# Nanobody substitutions against an HTH luxR-type domain-containing protein

The target was an HTH luxR-type domain-containing protein from Planctomycetota bacterium.

Target sequence: MSQSPIDLTVSQNEIRLTPPRAVLLNKRQWSYLKKRYHMTPREIQIAQLVCQGLANEEIAKRLKIKNGTVKTHVRNLYRKLWVHNKISMLLRFVEDTNGLLDKSAV

Starting nanobody (numbered sequentially along the chain): EVQLQASGGGLVQAGGSLRLSCAASRSLSGIFSSGWYRQAPGKQRELVASINDRGNTNYPDSVKGRFAISRDNAENTVYLQMNSLKPEDTAVYYCNTVDSRFREFWGQGTQVTVSS

Predicted complex (target, then binder):
């Protein structure tokens, strides 16, 4: 019997290498943003992957498209959202969807 | 049932101007977001102008500086001023409005034809 059920000596470095799995926005919030900014289906896919913390190269691999194509979609998103970087894009998303939750609570 | 009526299309020579209107058949509960889209034969429908409830406008590079979207909140009407028209602007133009209750409406198209 060479297997151990749990090996605690390995866990520390592997935990640090695992990206966070936060879910920033739900399906209703994405539908709201799509309607607010007239996003295309591809732009939604890319925005969702940006919200998962993926870099353009990782997005390109995930969607099986060229990195240049991802950059073009990201530029279109920046234009539609009036932002200049991915952090501001996420902040815009949070800002816009917080108003939705507050309105429904009234 | 609310329907949007897009109008103002027609035939115009290159360099000319047109103004499209998009009006609701009945009152809407307000405008949350509106856009103008166009579709040429054999191509996908594309957004050419949008305006939201904060007054932010957006245009793709192909029309920026030539097209201007505006709205009249009192009449729930959205306009598209198209200047310096080019033959590649030839398409059926559709309006889209999302009202304050988050309901989406589409207009029937209006043909714009730009001759060289």
């Amino acid at each position: 019997m060479s297997q151990s059920p749990i090996d605690l000596t390995v866990s520390q470095n592997e935990i640090r290498l695992t990206p966070p799995r936060a879910v920033l926005l739900n399906k209703r919030q994405w539908s709201y943003l799509k309607k607010r900014y007239h996003m295309t289906p591809r732009e939604i896919q890319i925005a969702q992957l940006v919200c998962q913390g993926l870099a353009n190269e990782e997005i390109a691999k995930r969607l099986k498209i060229k990195n240049g194509t991802v950059k073009t979609h990201v530029r279109n998103l920046y234009r539609k959202l009036w932002v200049h970087n991915k952090i501001s894009m996420l902040l815009r998303f949070v800002e816009d969807t917080n108003g939705l939750l507050d309105k429904s609570a009234v | 049932e609310v329907q949007l009526q897009a109008s103002g299309g027609g035939l115009v020579q290159a360099g000319g101007s047109l103004r499209l209107s998009c009006a609701a058949s009945r009152s809407l509960s307000g405008i949350f977001s509106s856009g103008w889209y166009r579709q040429a034969p054999g191509k996908q429908r594309e957004l050419v102008a949008s305006i939201n409830d904060r007054g932010n406008t957006n245009y793709p590079d192909s029309v920026k500086g030539r097209f201007a979207i505006s709205r009249d909140n009192a009449e729930n009407t959205v306009y598209l001023q198209m200047n310096s028209l080019k033959p590649e602007d030839t398409a059926v133009y559709y309006c889209n409005t999302v009202d304050s209750r988050f309901r989406e409406f589409w207009g029937q198209g209006t043909q714009v034809t730009v001759s060289s």

All structures and effects on binding were computational predictions, not measurements.

## 1. Phe102→His

Given Phe102→His, the mutant was expected to surpass the starting design in binding the target. In CDR3, histidine kept both of phenylalanine's interactions: packing against target Tyr32 and a backbone hydrogen bond to target Lys35. The unchanged contacts did not explain the gain. This mutant became the current lead.

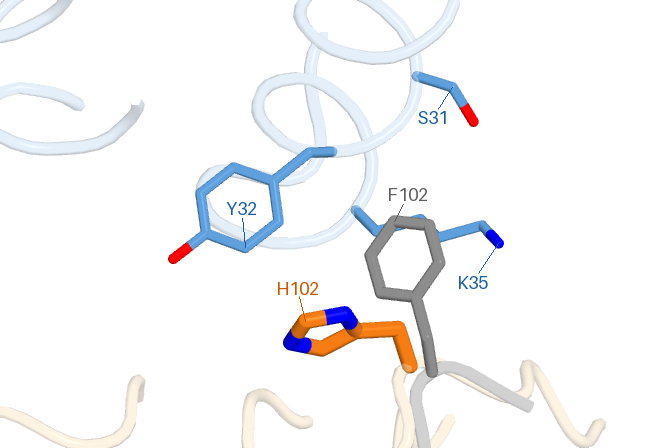
Phe102→His beside target Ser31, Tyr32 and Lys35, with the old side chain gray, the new one orange and target residues blue. In every panel, a dashed line is a polar contact in that particular model; the discussion ignores those that don't recur across predictions.

## 2. Phe32→Tyr

Phe32→Tyr made predicted binding weaker. In CDR1, Phe32 had rested against target Tyr32, Lys35 and Arg36, whereas tyrosine only grazed Tyr32 and Arg36. Binder Ser33 shifted its hydrogen bond from the Lys35 backbone to that of Arg36, and binder Ser34 lost its bond to target His38. The added hydroxyl may have displaced the loop, at a cost that new packing between binder Glu104 and Lys35 did not offset.

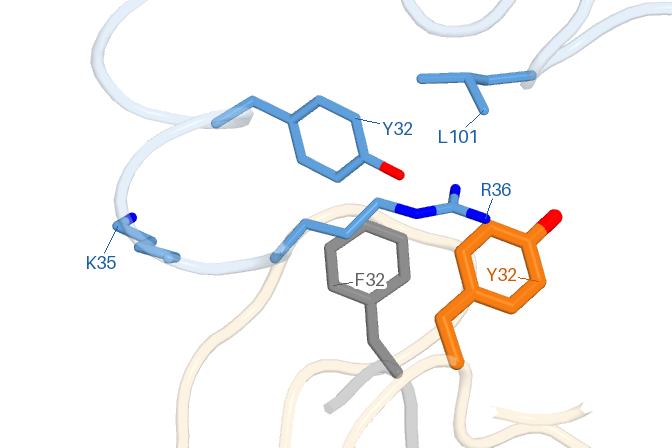
Phe32→Tyr with target Tyr32, Lys35, Arg36 and Leu101.

## 3. Asp53→Ser

Computation placed Asp53→Ser far below the current lead. Asp53, in CDR2, had formed a salt bridge with target Arg36, which a neutral serine could not reproduce. No reliable pose emerged for the mutant, suggesting that this charge pair helped anchor the complex.

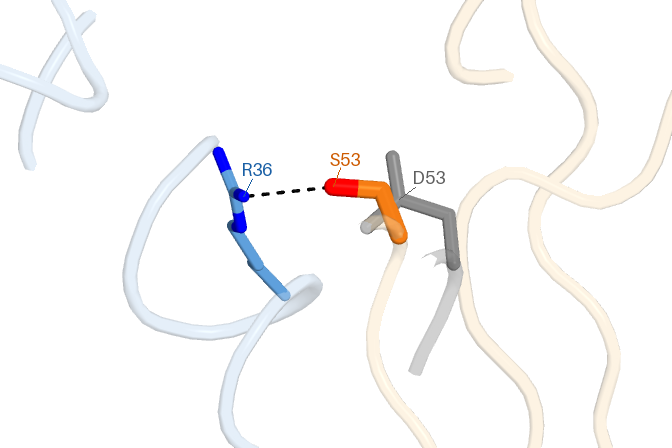
Asp53→Ser with target Arg36.

## 4. Ser33→Asn

With Ser33→Asn, binding was likely to be much poorer. The CDR1 serine had hydrogen-bonded to the backbone of target Lys35 and lain against Arg36. The mutant could not be placed with confidence. Asparagine can also form hydrogen bonds, but it was probably too bulky so close to the target's main chain.

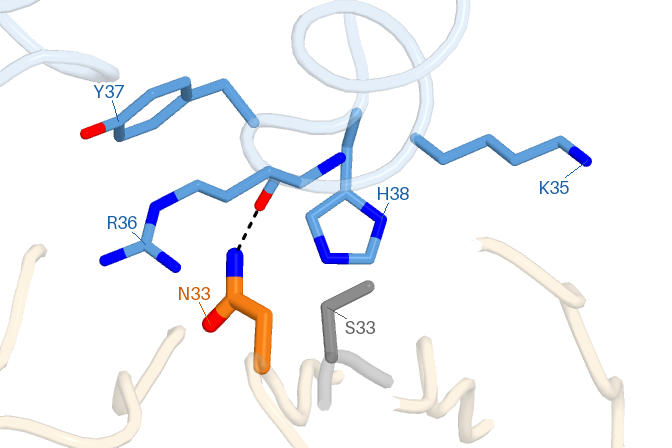
Ser33→Asn with target Lys35, Arg36, Tyr37 and His38.

## 5. Val98→Tyr

The computed verdict on Val98→Tyr was an improved binder. Valine at this CDR3 position had packed only against target Lys35, while tyrosine reached both Lys35 and His38. The larger ring plausibly covered more of the target, since aromatic faces suit both a lysine's aliphatic stem and a histidine's ring. Tyr98 joined His102 in the current lead.

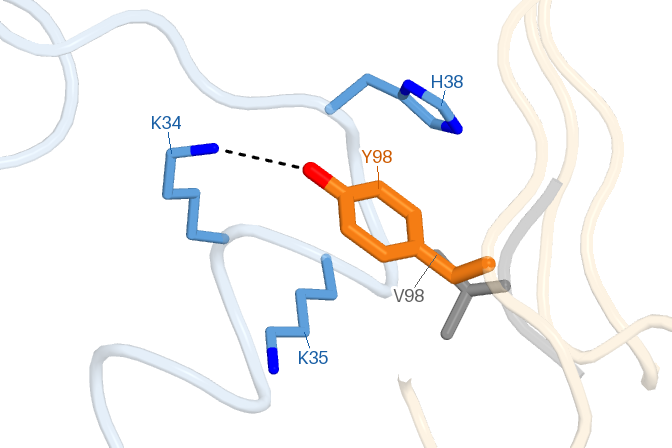
Val98→Tyr with target Lys34, Lys35 and His38.

## 6. Ser33→Glu

Given Ser33→Glu, the mutant was expected to fall far short of the current lead. Ser33 now hydrogen-bonded to target His38 as well as the Lys35 backbone, and still touched Arg36. Glutamate left the binding mode unresolved. Although its charge might have complemented the basic residues nearby, the site apparently had no room for the longer side chain.

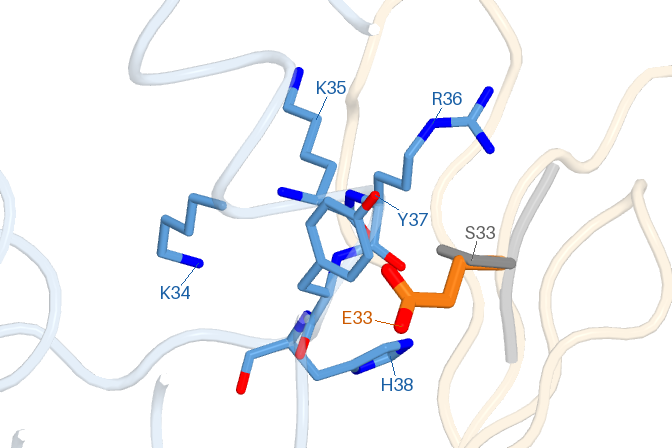
Ser33→Glu laid onto the earlier design's pose, with target Lys34, Lys35, Arg36, Tyr37 and His38.

## 7. Asp53→Ser

Asp53→Ser, this time in the lead carrying Tyr98, made predicted binding much weaker. It again removed the salt bridge to target Arg36 and gave no dependable pose. The extra packing in CDR3 evidently could not compensate for the missing charge in CDR2.

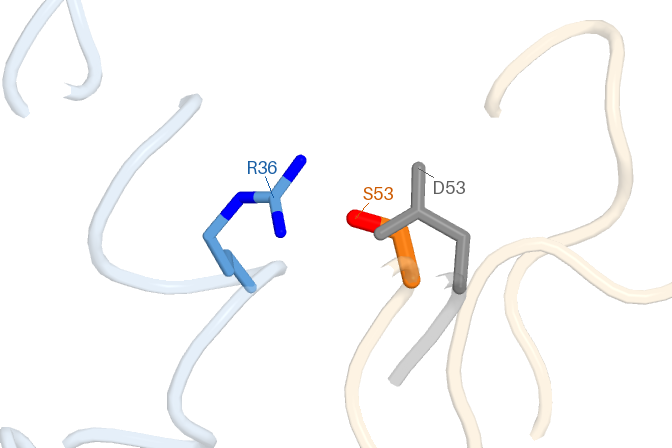
Asp53→Ser laid onto the earlier design's pose, with target Arg36.

## 8. Ser33→Thr

Modelling ranked Ser33→Thr well below the current lead. Threonine retained a hydroxyl like the one with which serine had engaged the target around Lys35 and His38, yet the complex could not be modelled reliably. Together with the asparagine and glutamate results, this suggested a fit too tight for even one extra methyl group.

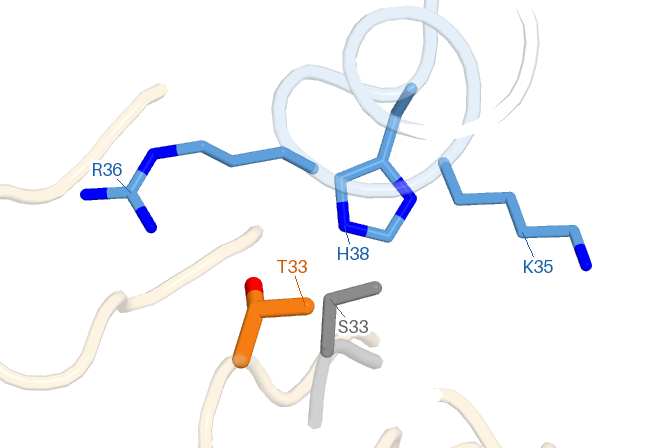
Ser33→Thr with target Lys35, Arg36 and His38.

## 9. Ser34→Trp

If Ser34→Trp was introduced, binding was likely to be far poorer. Ser34, in CDR1, had hydrogen-bonded through its backbone to target His38. Tryptophan lost that bond and scarcely contacted His38, although the binder's framework Tyr37 gained packing there. Because the bond had involved the main chain, the bulky indole probably acted by shifting the binder's backbone.

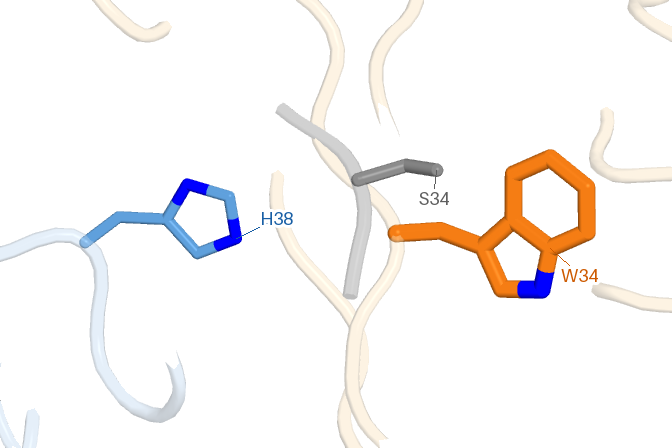
Ser34→Trp with target His38.

## 10. Arg54→Phe

Arg54→Phe was judged computationally to be a severely impaired binder. In CDR2, Arg54 had formed a salt bridge with target Asp96 while lying against the like-charged target Arg36. Phenylalanine removed both the attraction and the potential repulsion, and no credible pose remained. The salt bridge therefore seemed to outweigh any cost of the neighbouring positive charges.

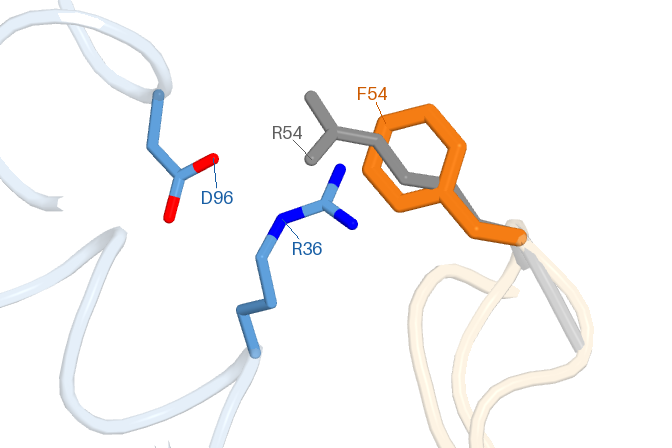
Arg54→Phe laid onto the earlier design's pose, with target Arg36 and Asp96.

## 11. Phe32→Arg + Ser34→Thr

Given Phe32→Arg + Ser34→Thr, the mutant was expected to trail the current lead by a wide margin. Phe32 had packed against target Tyr32, Lys35 and Arg36, and Ser34 had made the backbone bond to His38. The mutant's placement was uncertain. Arginine may have been repelled by the basic patch, or the branched threonine may have disturbed the backbone, but their effects could not be separated.

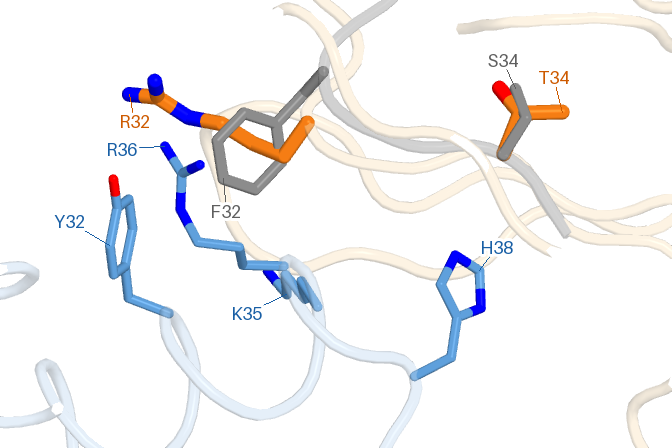
Phe32→Arg + Ser34→Thr laid onto the earlier design's pose, with target Tyr32, Lys35, Arg36 and His38.

## 12. His102→Ile

His102→Ile left predicted binding about the same. Isoleucine gave up the packing on target Tyr32 and the backbone hydrogen bond to Lys35, and leaned against Lys35 instead. The new nonpolar contact may have balanced those losses, implying that this position did not require a ring. The current lead kept His102.

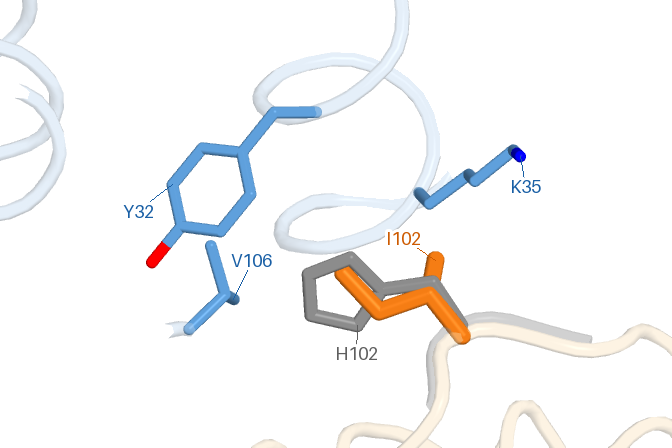
His102→Ile with target Tyr32, Lys35 and Val106.

## 13. Ser33→Tyr + Arg54→Asp

Calculations put Ser33→Tyr + Arg54→Asp far beneath the current lead, with no trustworthy pose. Tyrosine replaced the small serine that had bonded to target Lys35 and His38, while aspartate reversed the charge that had paired with target Asp96. Both positions had already been sensitive to single substitutions, so either change could have been responsible.

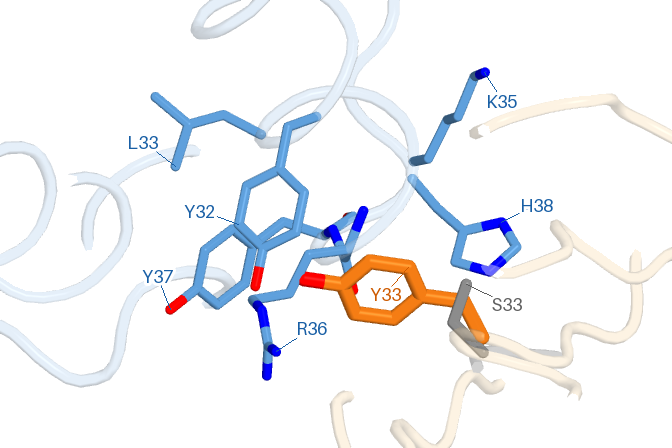
Ser33→Tyr laid onto the earlier design's pose, with target Tyr32, Leu33, Lys35, Arg36, Tyr37 and His38.

## 14. Asp53→Tyr

With Asp53→Tyr, binding was likely to be much worse. A tyrosine ring can stack against arginine, but it could not replace the salt bridge to target Arg36, and no well-defined complex resulted. Small and large neutral residues had now fared alike here, pointing to a need for the negative charge.

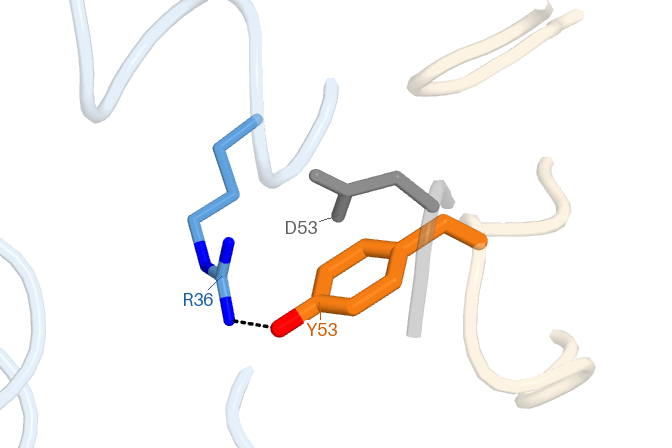
Asp53→Tyr with target Arg36.

## 15. Gly35→Tyr

The prediction for Gly35→Tyr was an impaired binder. Gly35, in CDR1, had only brushed target His38. The mutant adopted a different pose, in which tyrosine packed against target Trp82 and His84 and hydrogen-bonded to His84. The ring probably did not fit the original arrangement, and its new contacts did not make up for the move.

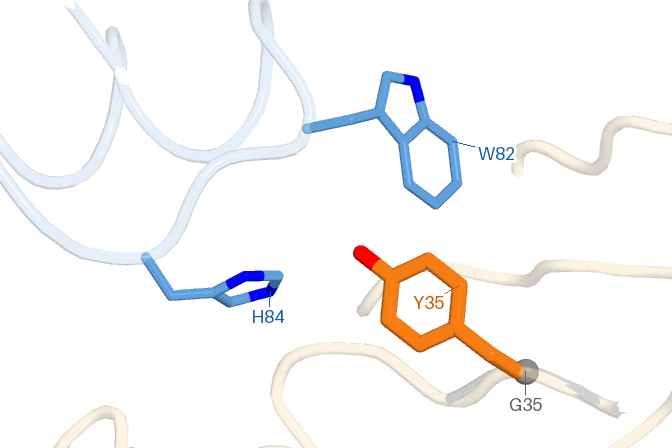
Gly35→Tyr with target Trp82 and His84, the old binder laid onto the new pose.

## 16. Asn52→Ala + Asn56→Asp

Given Asn52→Ala + Asn56→Asp, the mutant was expected to outperform the current lead. In CDR2, Asn52 had made marginal contact with target Arg36 and Tyr37, whereas alanine packed against Arg36. Asn56 had rested on target Trp82, whereas aspartate formed a salt bridge with Arg36. Binder Ser33 gained a hydrogen bond to the Arg36 backbone, and binder Asn58 exchanged its bond to the target Arg79 side chain for one to that residue's backbone.

Closer packing and an additional negative charge around Arg36 plausibly explained the gain, although neither substitution was tested alone. Both were carried forward.

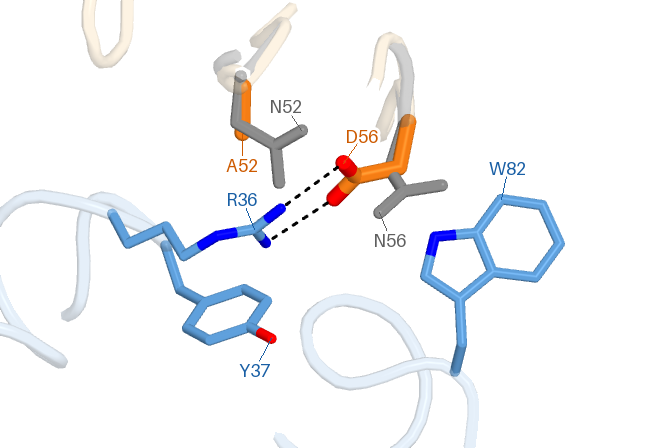
Asn52→Ala + Asn56→Asp with target Arg36, Tyr37 and Trp82.

## Final design and interface preferences

The best design overall carried Asn52→Ala + Asn56→Asp + Val98→Tyr + Phe102→His. It had a confidently modelled interface and was predicted to bind far better than the starting nanobody.

Final sequence: EVQLQASGGGLVQAGGSLRLSCAASRSLSGIFSSGWYRQAPGKQRELVASIADRGDTNYPDSVKGRFAISRDNAENTVYLQMNSLKPEDTAVYYCNTYDSRHREFWGQGTQVTVSS

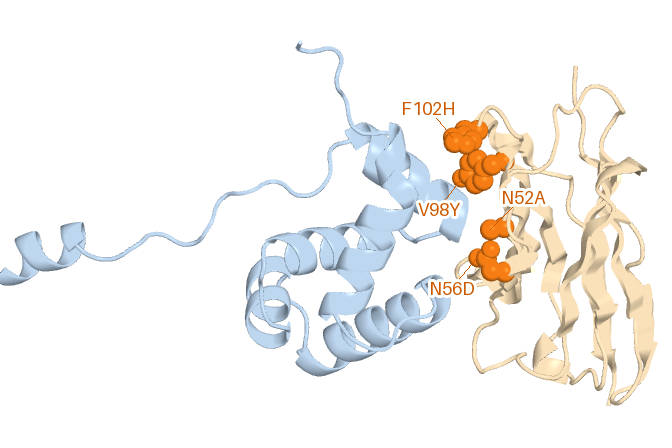
The final complex, with the target pale blue, the binder pale orange and side chains that differ from the start as orange spheres.

The predictions favored a binder built around the target's helical Lys35 and Arg36 and the adjoining loop residue His38. Arg36 was best served by acidic side chains, with binder Asp53 apparently essential and Asp56 beneficial in combination with the small Ala52. Binder Arg54 supplied the positive partner for target Asp96. Phenylalanine at binder position 32 and tyrosine at 98 provided aromatic packing on either side of Lys35, while position 102 accepted histidine or isoleucine about equally.

Binder Tyr37, Leu47 and Ser50 also met target His38, and binder Thr57, Asn58 and Tyr59 formed hydrogen bonds along target Arg79, Lys80 and Trp82, largely involving backbone atoms. These positions were not varied, so their side-chain preferences remained unknown.

The predictions disfavored removing the charge at binder position 53 or 54, adding a hydroxyl to Phe32, and enlarging the small CDR1 residues. Ser33 tolerated none of the replacements tried, and bulky rings were unfavorable in place of Ser34 or Gly35.